Engineer: The site on this FlgN protein, from an unclassified Proteiniborus, mixes greasy helical surface with charged side chains. How does a nanobody cover the one without stranding the other?

The target is: MVENIIIEMIELTEKKLESLDVILNLKSKQKEVIDQENMDDLSTIIDSIQEQINIIDKIDSLYILKLNELKSSTGMESIAQLNNEMYPKSRVLQDKLSKTNSKLQLIKALDDENNHLINEKFQETKDMLKNLRQGKKMAKGYFTEYNGTMFIDERN

The starting nanobody is: EVQLVESGGGLVQPGGSLRLSCAASGVTSFSYGMGWFRQAPGKGREFVATHRVFLGRGRTNYADSVKGRFTISRDNAGNSVYLQMNSLRAEDTAVYYCLFEEGLDNYYFALQVYWGQGTQVTVSS

Predicted complex (target, then binder):
């Protein structure tokens, strides 16, 4: 039944929202760890984020199968086109998908902010090394790792 | 609108190899993911492999039944996806569908996906 398909999609979206909440909290903690220049904690946070992304990948693959079933059963082209009076649970699904989008925007904003902070720390290290060209000792060593992970290279 | 053109299907003996290709055109937004699903006669459509981008990092995922035998890849522009299928078995016989997941700024936007028309893969002696 169509309503059961929608209920299953709601459950998958709820699980995705839980993983996105974990990622959001980890991105907030990542900011603190970058400020503290704690490389061990930074590596742990990166691994934990990756674990949540793996969970999301599995959820998305199941969700796509349910979305295909829903399309076959209703003839709709998108979730936004579902008649909320005919399928009352579709409003719940639409609301949770909207929350997904909002949460992703927050994660993106934190990711951009953290990347900016890493670049500032890198620039401070470069300035410190420039000053040390006159015979001073090497400063702290956290560098360009996140610039390389901004994934311009994935498109090339 | 996004349009998908699949190729590379055909008839092959058990143990053989095929390479599927899928090109997306009409793309006006970022591709969150591309991948392959398949549907055998009398069965539901099932997951095969995906390549997704999240927070600027690419990721691959495989169904257990194909892990180690199939390899998904994408071109540098991210608008074409490939499936290298090795050590093919009779149970791999299916119509293989290309999937395109529309994204916004490297983030998943699960409300919109596009399917190709499918390409037949037949593994038979």
């Amino acid at each position: 039944m169509v309503e059961n398909i929608i209920i299953e999609m709601i459950e998958l979206t709820e699980k995705k929202l839980e993983s996105l909440d974990v990622i959001l909290n980890l991105k907030s903690k990542q900011k603190e760890v970058i400020d503290q220049e704690n490389m061990d904690d930074l590596s742990t946070i990166i691994d934990s984020i990756q674990e949540q992304i793996n969970i999301i990948d599995k959820i998305d693959s199941l969700y796509i199968l349910k979305l295909n079933e829903l399309k076959s059963s209703t003839g709709m082209e998108s979730i936004a086109q579902l008649n909320n009076e005919m399928y009352p649970k579709s409003r719940v699904l639409q609301d949770k998908l909207s929350k997904t989008n909002s949460k992703l925007q927050l994660i993106k904003a934190l990711d951009d902010e953290n990347n900016h902070l890493i670049n500032e720390k890198f620039q401070e290290t470069k300035d410190m090394l420039k000053n040390l060209r006159q015979g001073k000792k090497m400063a702290k060593g956290y560098f360009t790792e996140y610039n390389g992970t901004m994934f311009i290279d994935e498109r090339n | 609108e996004v349009q998908l053109v699949e190729s590379g299907g055909g008839l092959v003996q058990p143990g053989g190899s095929l390479r599927l290709s899928c090109a997306a055109s009409g793309v006006t937004s970022f591709s969150y993911g591309m991948g392959w699903f398949r549907q055998a006669p009398g069965k539901g459509r099932e997951f095969v492999a995906t390549h997704r981008v999240f927070l600027g990092r690419g990721r691959t995922n495989y169904a257990d039944s194909v892990k180690g035998r199939f390899t998904i890849s994408r071109d540098n522009a991210g608008n074409s996806v490939y499936l290298q299928m090795n050590s093919l078995r009779a149970e791999d016989t299916a119509v293989y569908y290309c999937l395109f997941e529309e994204g916004l700024d490297n983030y998943y936007f699960a409300l919109q996906v596009y399917w190709g028309q499918g390409t037949q893969v037949t593994v038979s002696s």

Analyst: Initially, its framework residues F37 and W115 cover target I64, while CDR2 and CDR3 reach along the helices. Every structure and binding outcome here is computed, not measured. Numbering runs sequentially along each chain, without an antibody scheme.

Engineer: In the binder's CDR2, T50 grazes target S61, and L55 rests on I107 and D111. In CDR3, Y107 lies against target L104 and K108, and Y108 makes only light contact. Is the binder improved by T50→Y, L55→I, Y107→R and Y108→A?

Analyst: It appears not; predicted binding worsens sharply. No reliable pose emerges, so contacts cannot explain the loss.

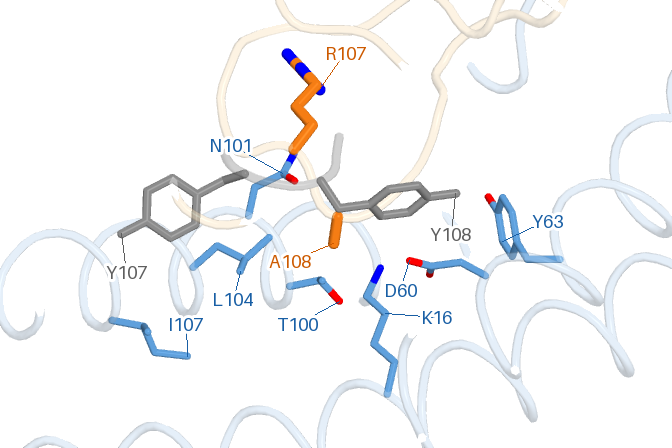
Y108→A and Y107→R, old side chains gray and new orange, with target residues including N101 and L104 in blue. Only one of the repeated predictions is pictured each time, with dashes for its possible hydrogen bonds; the text counts only contacts that most of the models share.

Engineer: Back on the starting design, what would you expect from Y32→I, G58→L and Y107→Q? Y32 in CDR1 hydrogen-bonds to target D60, G58 in CDR2 has no lasting contact, and Y107 bonds to target K108's backbone.

Analyst: Expect stronger binding, probably; this mutant becomes the current lead. I32 and L58 have no stable partners, and Q107 only brushes target N101. The pose shifts, letting binder Y108's backbone bond to N101. Removing the tyrosines may let the binder settle differently, but no change is isolated.

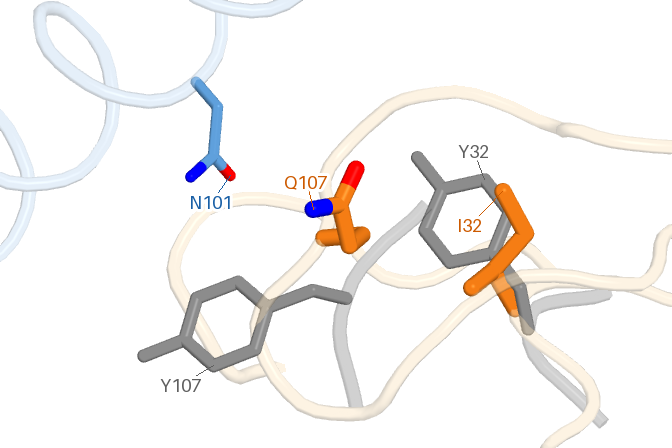
Y107→Q and Y32→I with target N101, the old binder overlaid on the new pose.

Engineer: G56 in CDR2 grazes target K108. L111 in CDR3 lies against the target's loop residue I79, and their backbones hydrogen-bond. Any predicted binding benefit from G56→D and L111→F?

Analyst: None; the pair is a predicted liability. D56 gains a salt bridge to target K108, but F111 merely skims the loop and loses the backbone bond. The ring may be too bulky for the chains to pair.

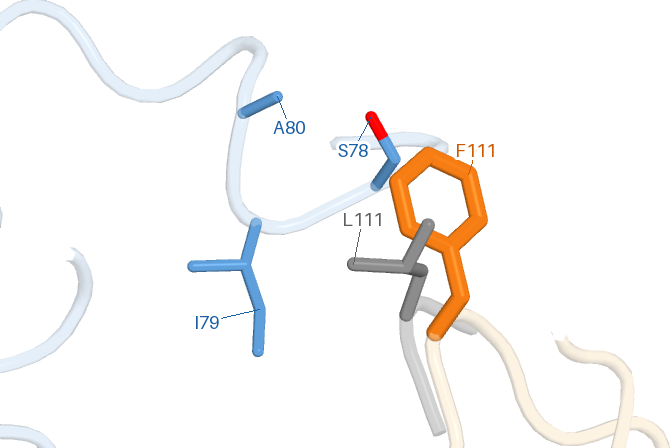
L111→F beside target S78, I79 and A80.

Engineer: Relative to the current lead, would F54→Y, D105→L, F109→V and Q112→Y be expected to raise or lower binding? F54 in CDR2 nestles against target I53, I56 and L104. In CDR3, D105 is unengaged, F109 touches target L97, and Q112 meets target K71 and bonds to the M76 and E77 backbones.

Analyst: Lower it greatly, by prediction. Y54 bonds to target D57 and D60 but leaves L104, V109 keeps L97, and L105 stays free. Y112 loses its hold, and the neighboring backbone bond to target I79 disappears. The new polar contacts probably cannot repay releasing that loop.

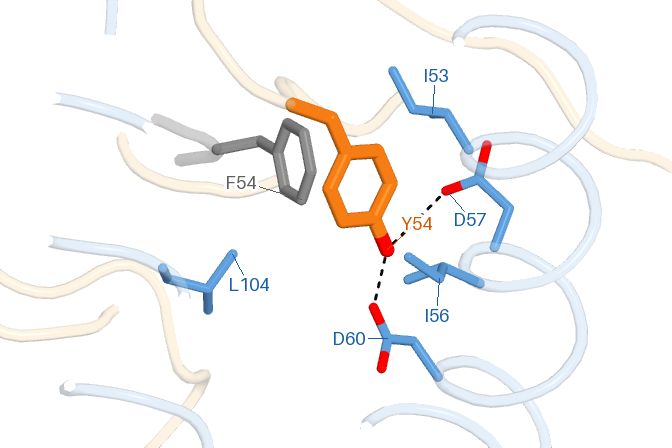
F54→Y among target I53, I56, D57, D60 and L104.

Engineer: S29 in CDR1 has no stable contact, while Q112 holds the target loop. Is it true that S29→F with Q112→Y would leave predicted binding unaffected?

Analyst: No, modelled binding drops steeply. F29 remains unengaged. Y112 leans on target E77 and S78 without glutamine's hydrogen bonds, and the binder's backbone bonds to Y63 and I79 vanish again. That makes the tyrosine the likelier cause.

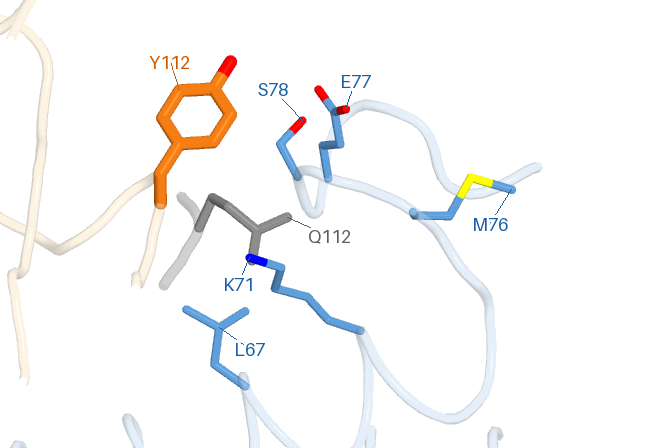
Q112→Y near target K71, M76, E77 and S78.

Engineer: Is the binder improved by N106→D, L111→M and V113→P, all in CDR3? N106 brushes target N101 and Q105, and L111 pairs with I79. V113 touches target L67 and N68, and its backbone bonds to K71.

Analyst: It appears not; predicted binding is far weaker. The pose shifts, M111 moves to target Y63 and I64, P113 keeps only L67, and D106 grazes N101. Proline restricts the backbone and lacks an amide hydrogen, so it may distort this stretch.

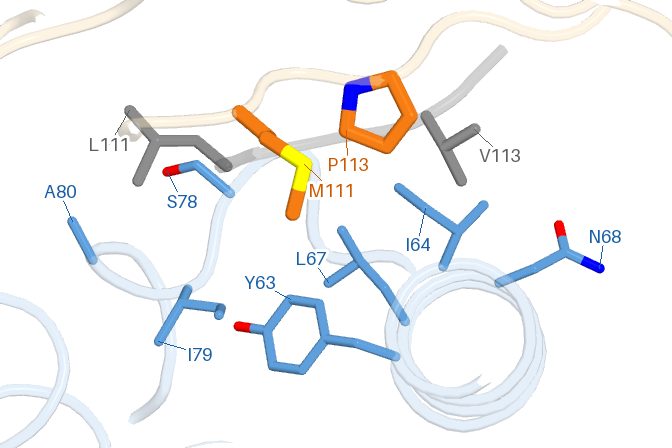
V113→P and L111→M with target Y63, I64, L67, N68 and I79.

Engineer: L55 now sits against target I107 and K108, and E101 in CDR3 against I64. What would you expect from L55→S and E101→L?

Analyst: Expect stronger binding, probably, and both carry into the current lead. S55 bonds to the backbones of target L104 and K108, while binder R52 gains salt bridges to D57 and D60. L101 still touches target I64, a greasy partner that plausibly suits leucine better than a carboxylate. Either change could be responsible.

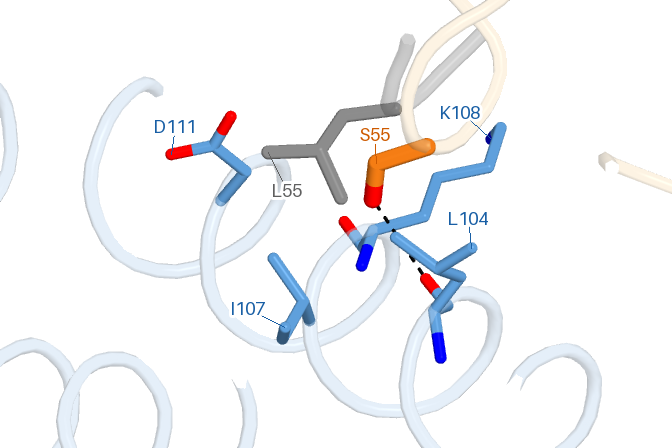
L55→S beside target L104, I107, K108 and D111.

Engineer: Any benefit from G56→D, R59→S and Y114→L? G56 skims target K108, R59 in CDR2 touches target I53 and salt-bridges D57, and Y114 in CDR3 brushes target K71 and E77.

Analyst: None; computed binding weakens. In a shifted pose, S59 offers target D57 only a hydrogen bond, and L114 is unengaged. D56 bonds to target N115 but sits near the target's acidic D111 and D112. Repulsion and the lost salt bridge may both contribute.

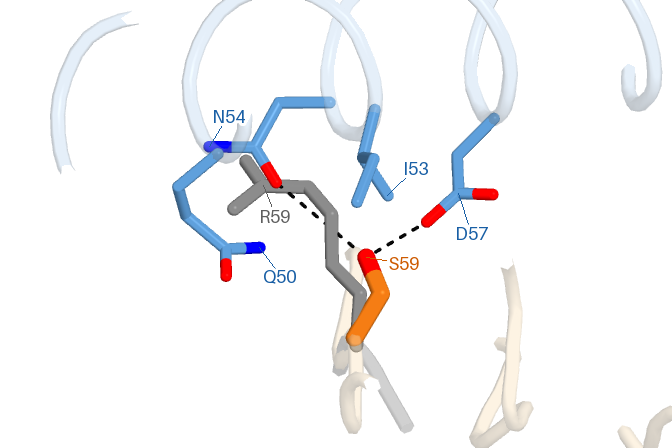
R59→S with target Q50, I53, N54 and D57, the old binder overlaid on the new pose.

Engineer: S55 bonds to the target's helical backbone. Binder N106 and Y108 use their backbones to hold target Q105 and N101, respectively, and Y108 also covers L104. Binder Y114 makes only light contact. Would S55→K, N106→G, Y108→F and Y114→Q be expected to raise or lower binding?

Analyst: Lower it, most likely; the predicted loss is large. There is no dependable pose to explain it. Lysine crowding the helix or glycine loosening CDR3 are only guesses.

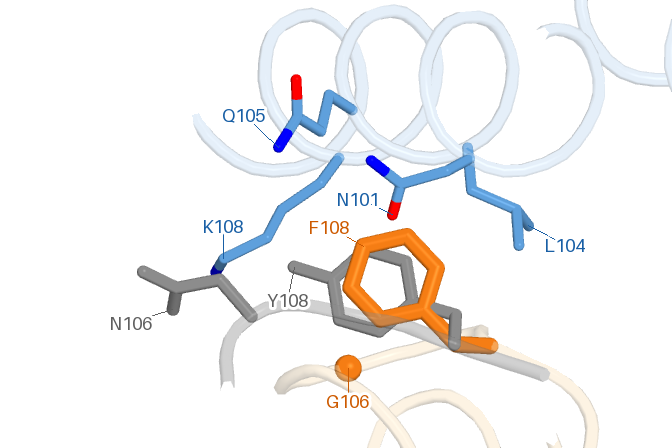
Y108→F and N106→G with target N101, L104, Q105 and K108.

Engineer: Would L101→E, F109→V, Q112→E and V113→A leave modelled binding unaffected? Binder L101 touches target I64, F109 touches L97 and N101, Q112 bonds to the target loop's backbone, and V113 holds target L67, N68 and K71.

Analyst: No, predicted binding drops. E101 and V109 keep their partners, but E112 loses the loop hydrogen bonds and A113 moves to target I64. Binder R52 loses both salt bridges. Glutamate cannot donate hydrogen bonds to backbone carbonyls as glutamine can, which may be part of the cost.

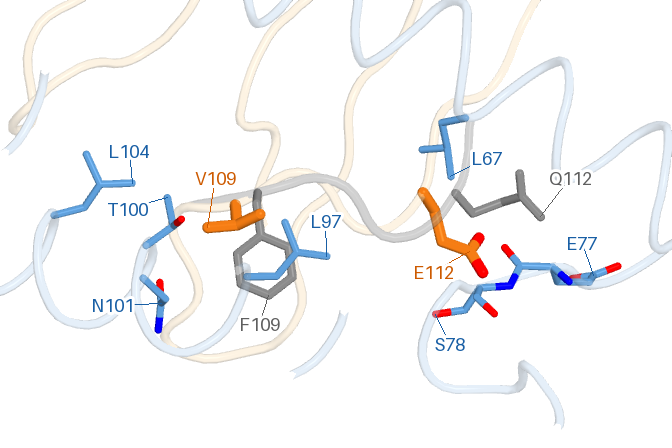
Q112→E and F109→V with target E77, S78, L97, T100 and N101.

Engineer: Is the binder improved by D105→E, A110→I, L111→D and Q112→N in CDR3? D105 is free, A110's backbone bonds to target Y63, L111 pairs with I79, and Q112 holds K71, M76 and E77.

Analyst: It appears so, by prediction, and this mutant becomes the current lead. Binder D111 keeps the backbone pairing and adds hydrogen bonds to target S78 and the I79 and A80 backbones. N112 bonds to target K71 and E77, I110 adds contact with I64, and E105 stays free. A short carboxylate suits exposed backbone amides, which may explain the gain, though the changes arrive together.

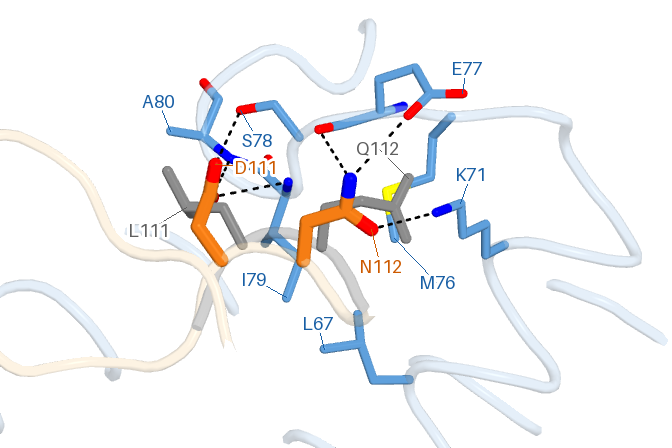
Q112→N and L111→D with target K71 and M76 through A80.

Engineer: What would you expect from L104→G, Q107→Y, Y108→G and F109→R? In CDR3, binder L104 grazes target A80, Q107 touches N101, Y108 covers target L104 and Q105, and F109 rests on L97.

Analyst: Expect weaker binding, likely. Y107 takes over target L104 and Q105, but both glycines offer little contact, and R109 leaves L97 for N101. Binder I110 also loses its bond to Y63. One new ring apparently cannot replace the two removed.

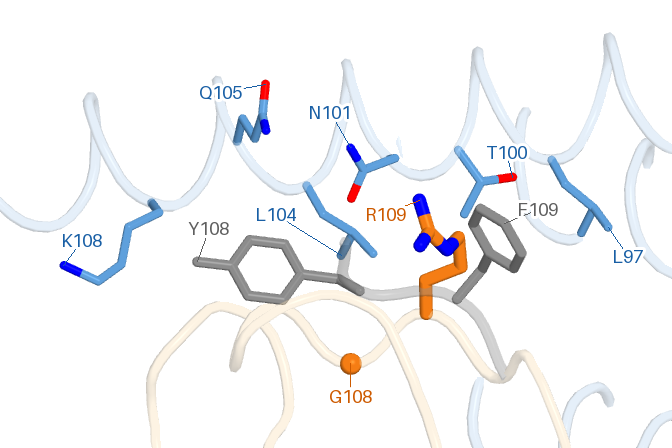
F109→R and Y108→G with target L97, N101, L104 and Q105.

Engineer: Any benefit from S55→A and R57→N in CDR2? S55 touches target I107 and bonds to the L104 and K108 backbones, while R57 only brushes target D111.

Analyst: No predicted benefit, no harm, so the current lead stays. A55 keeps target I107 without the hydrogen bonds, and N57 still brushes target D111. The serine hydroxyl therefore looks dispensable; being small may be enough.

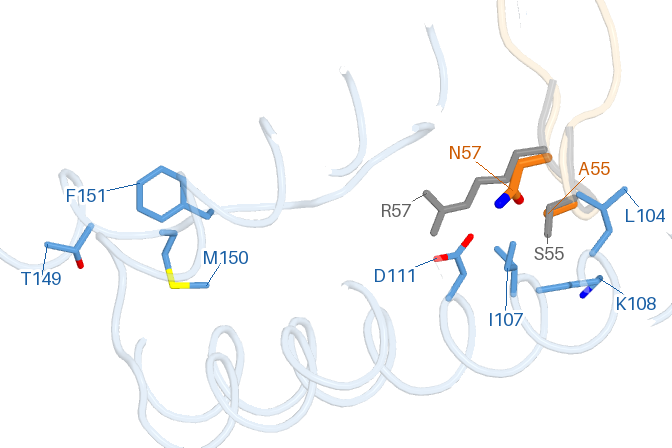
S55→A and R57→N near target L104, I107, K108 and D111.

Engineer: Would G56→S, Q107→H and D111→G be expected to raise or lower binding? G56 skims target K108, Q107 touches N101, and binder D111 grips target S78 through A80.

Analyst: Lower it, and heavily, in the prediction. S56 makes only glancing contacts, H107 has no stable partner, and G111 abandons the loop, just grazing target L67. Losing that hydrogen-bond network is probably the main cost.

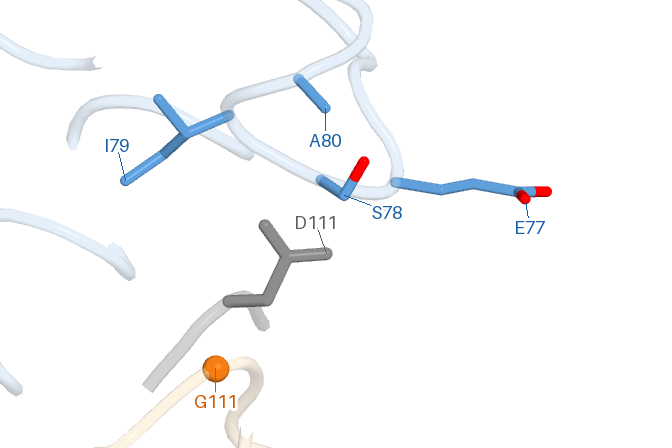
D111→G with target E77, S78, I79 and A80.

Engineer: F54 still meets target I53, I56 and L104, and binder D111 holds the loop. Is it true that F54→M and D111→I would leave predicted binding unaffected?

Analyst: No, computed binding falls. M54 loses target L104. I111 keeps the backbone pairing with target I79 and touches S78, but lacks aspartate's extra bonds. The surviving pairing may be why this mutant suffers less than the one with glycine there.

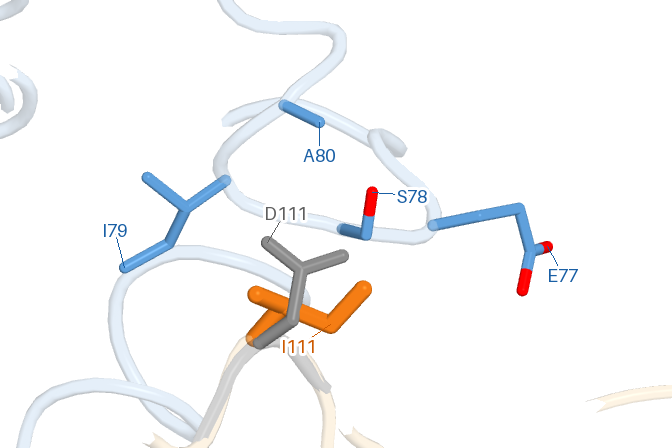
D111→I beside target E77, S78, I79 and A80.

Engineer: Which design comes out best overall?

Analyst: The current lead, predicted to bind far better than the start. It carries Y32→I, L55→S, G58→L, E101→L, D105→E, Y107→Q, A110→I, L111→D and Q112→N.

Its sequence is: EVQLVESGGGLVQPGGSLRLSCAASGVTSFSIGMGWFRQAPGKGREFVATHRVFSGRLRTNYADSVKGRFTISRDNAGNSVYLQMNSLRAEDTAVYYCLFLEGLENQYFIDNVYWGQGTQVTVSS

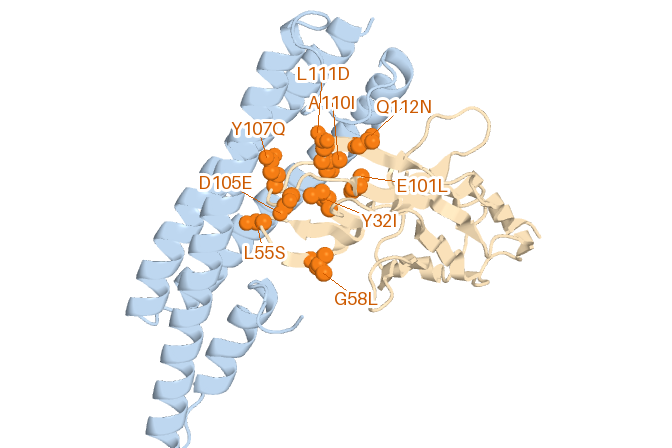
The final complex, target pale blue and binder pale orange, with side chains that differ from the start as orange spheres.

Engineer: So what does this target want from a binder?

Analyst: The predictions favor a CDR3 whose positions 110 to 113 hydrogen-bond to target Y63, K71 and the E77 to A80 loop, with short polar side chains, aspartate and asparagine, at 111 and 112. They favor hydrophobic cover for target I64 from binder F37, L99, L101, I110 and W115, and rings at binder 54, 108 and 109 against the helices. In CDR2, they favor a small residue at 55 and arginines at 52 and 59 facing target D60 and D57.

They disfavor mutants with tyrosine or glutamate at binder 112, glycine or a bulky hydrophobe at 111, proline at 113, or aspartate at 56. Because every mutant combines changes, each single-position preference remains an inference.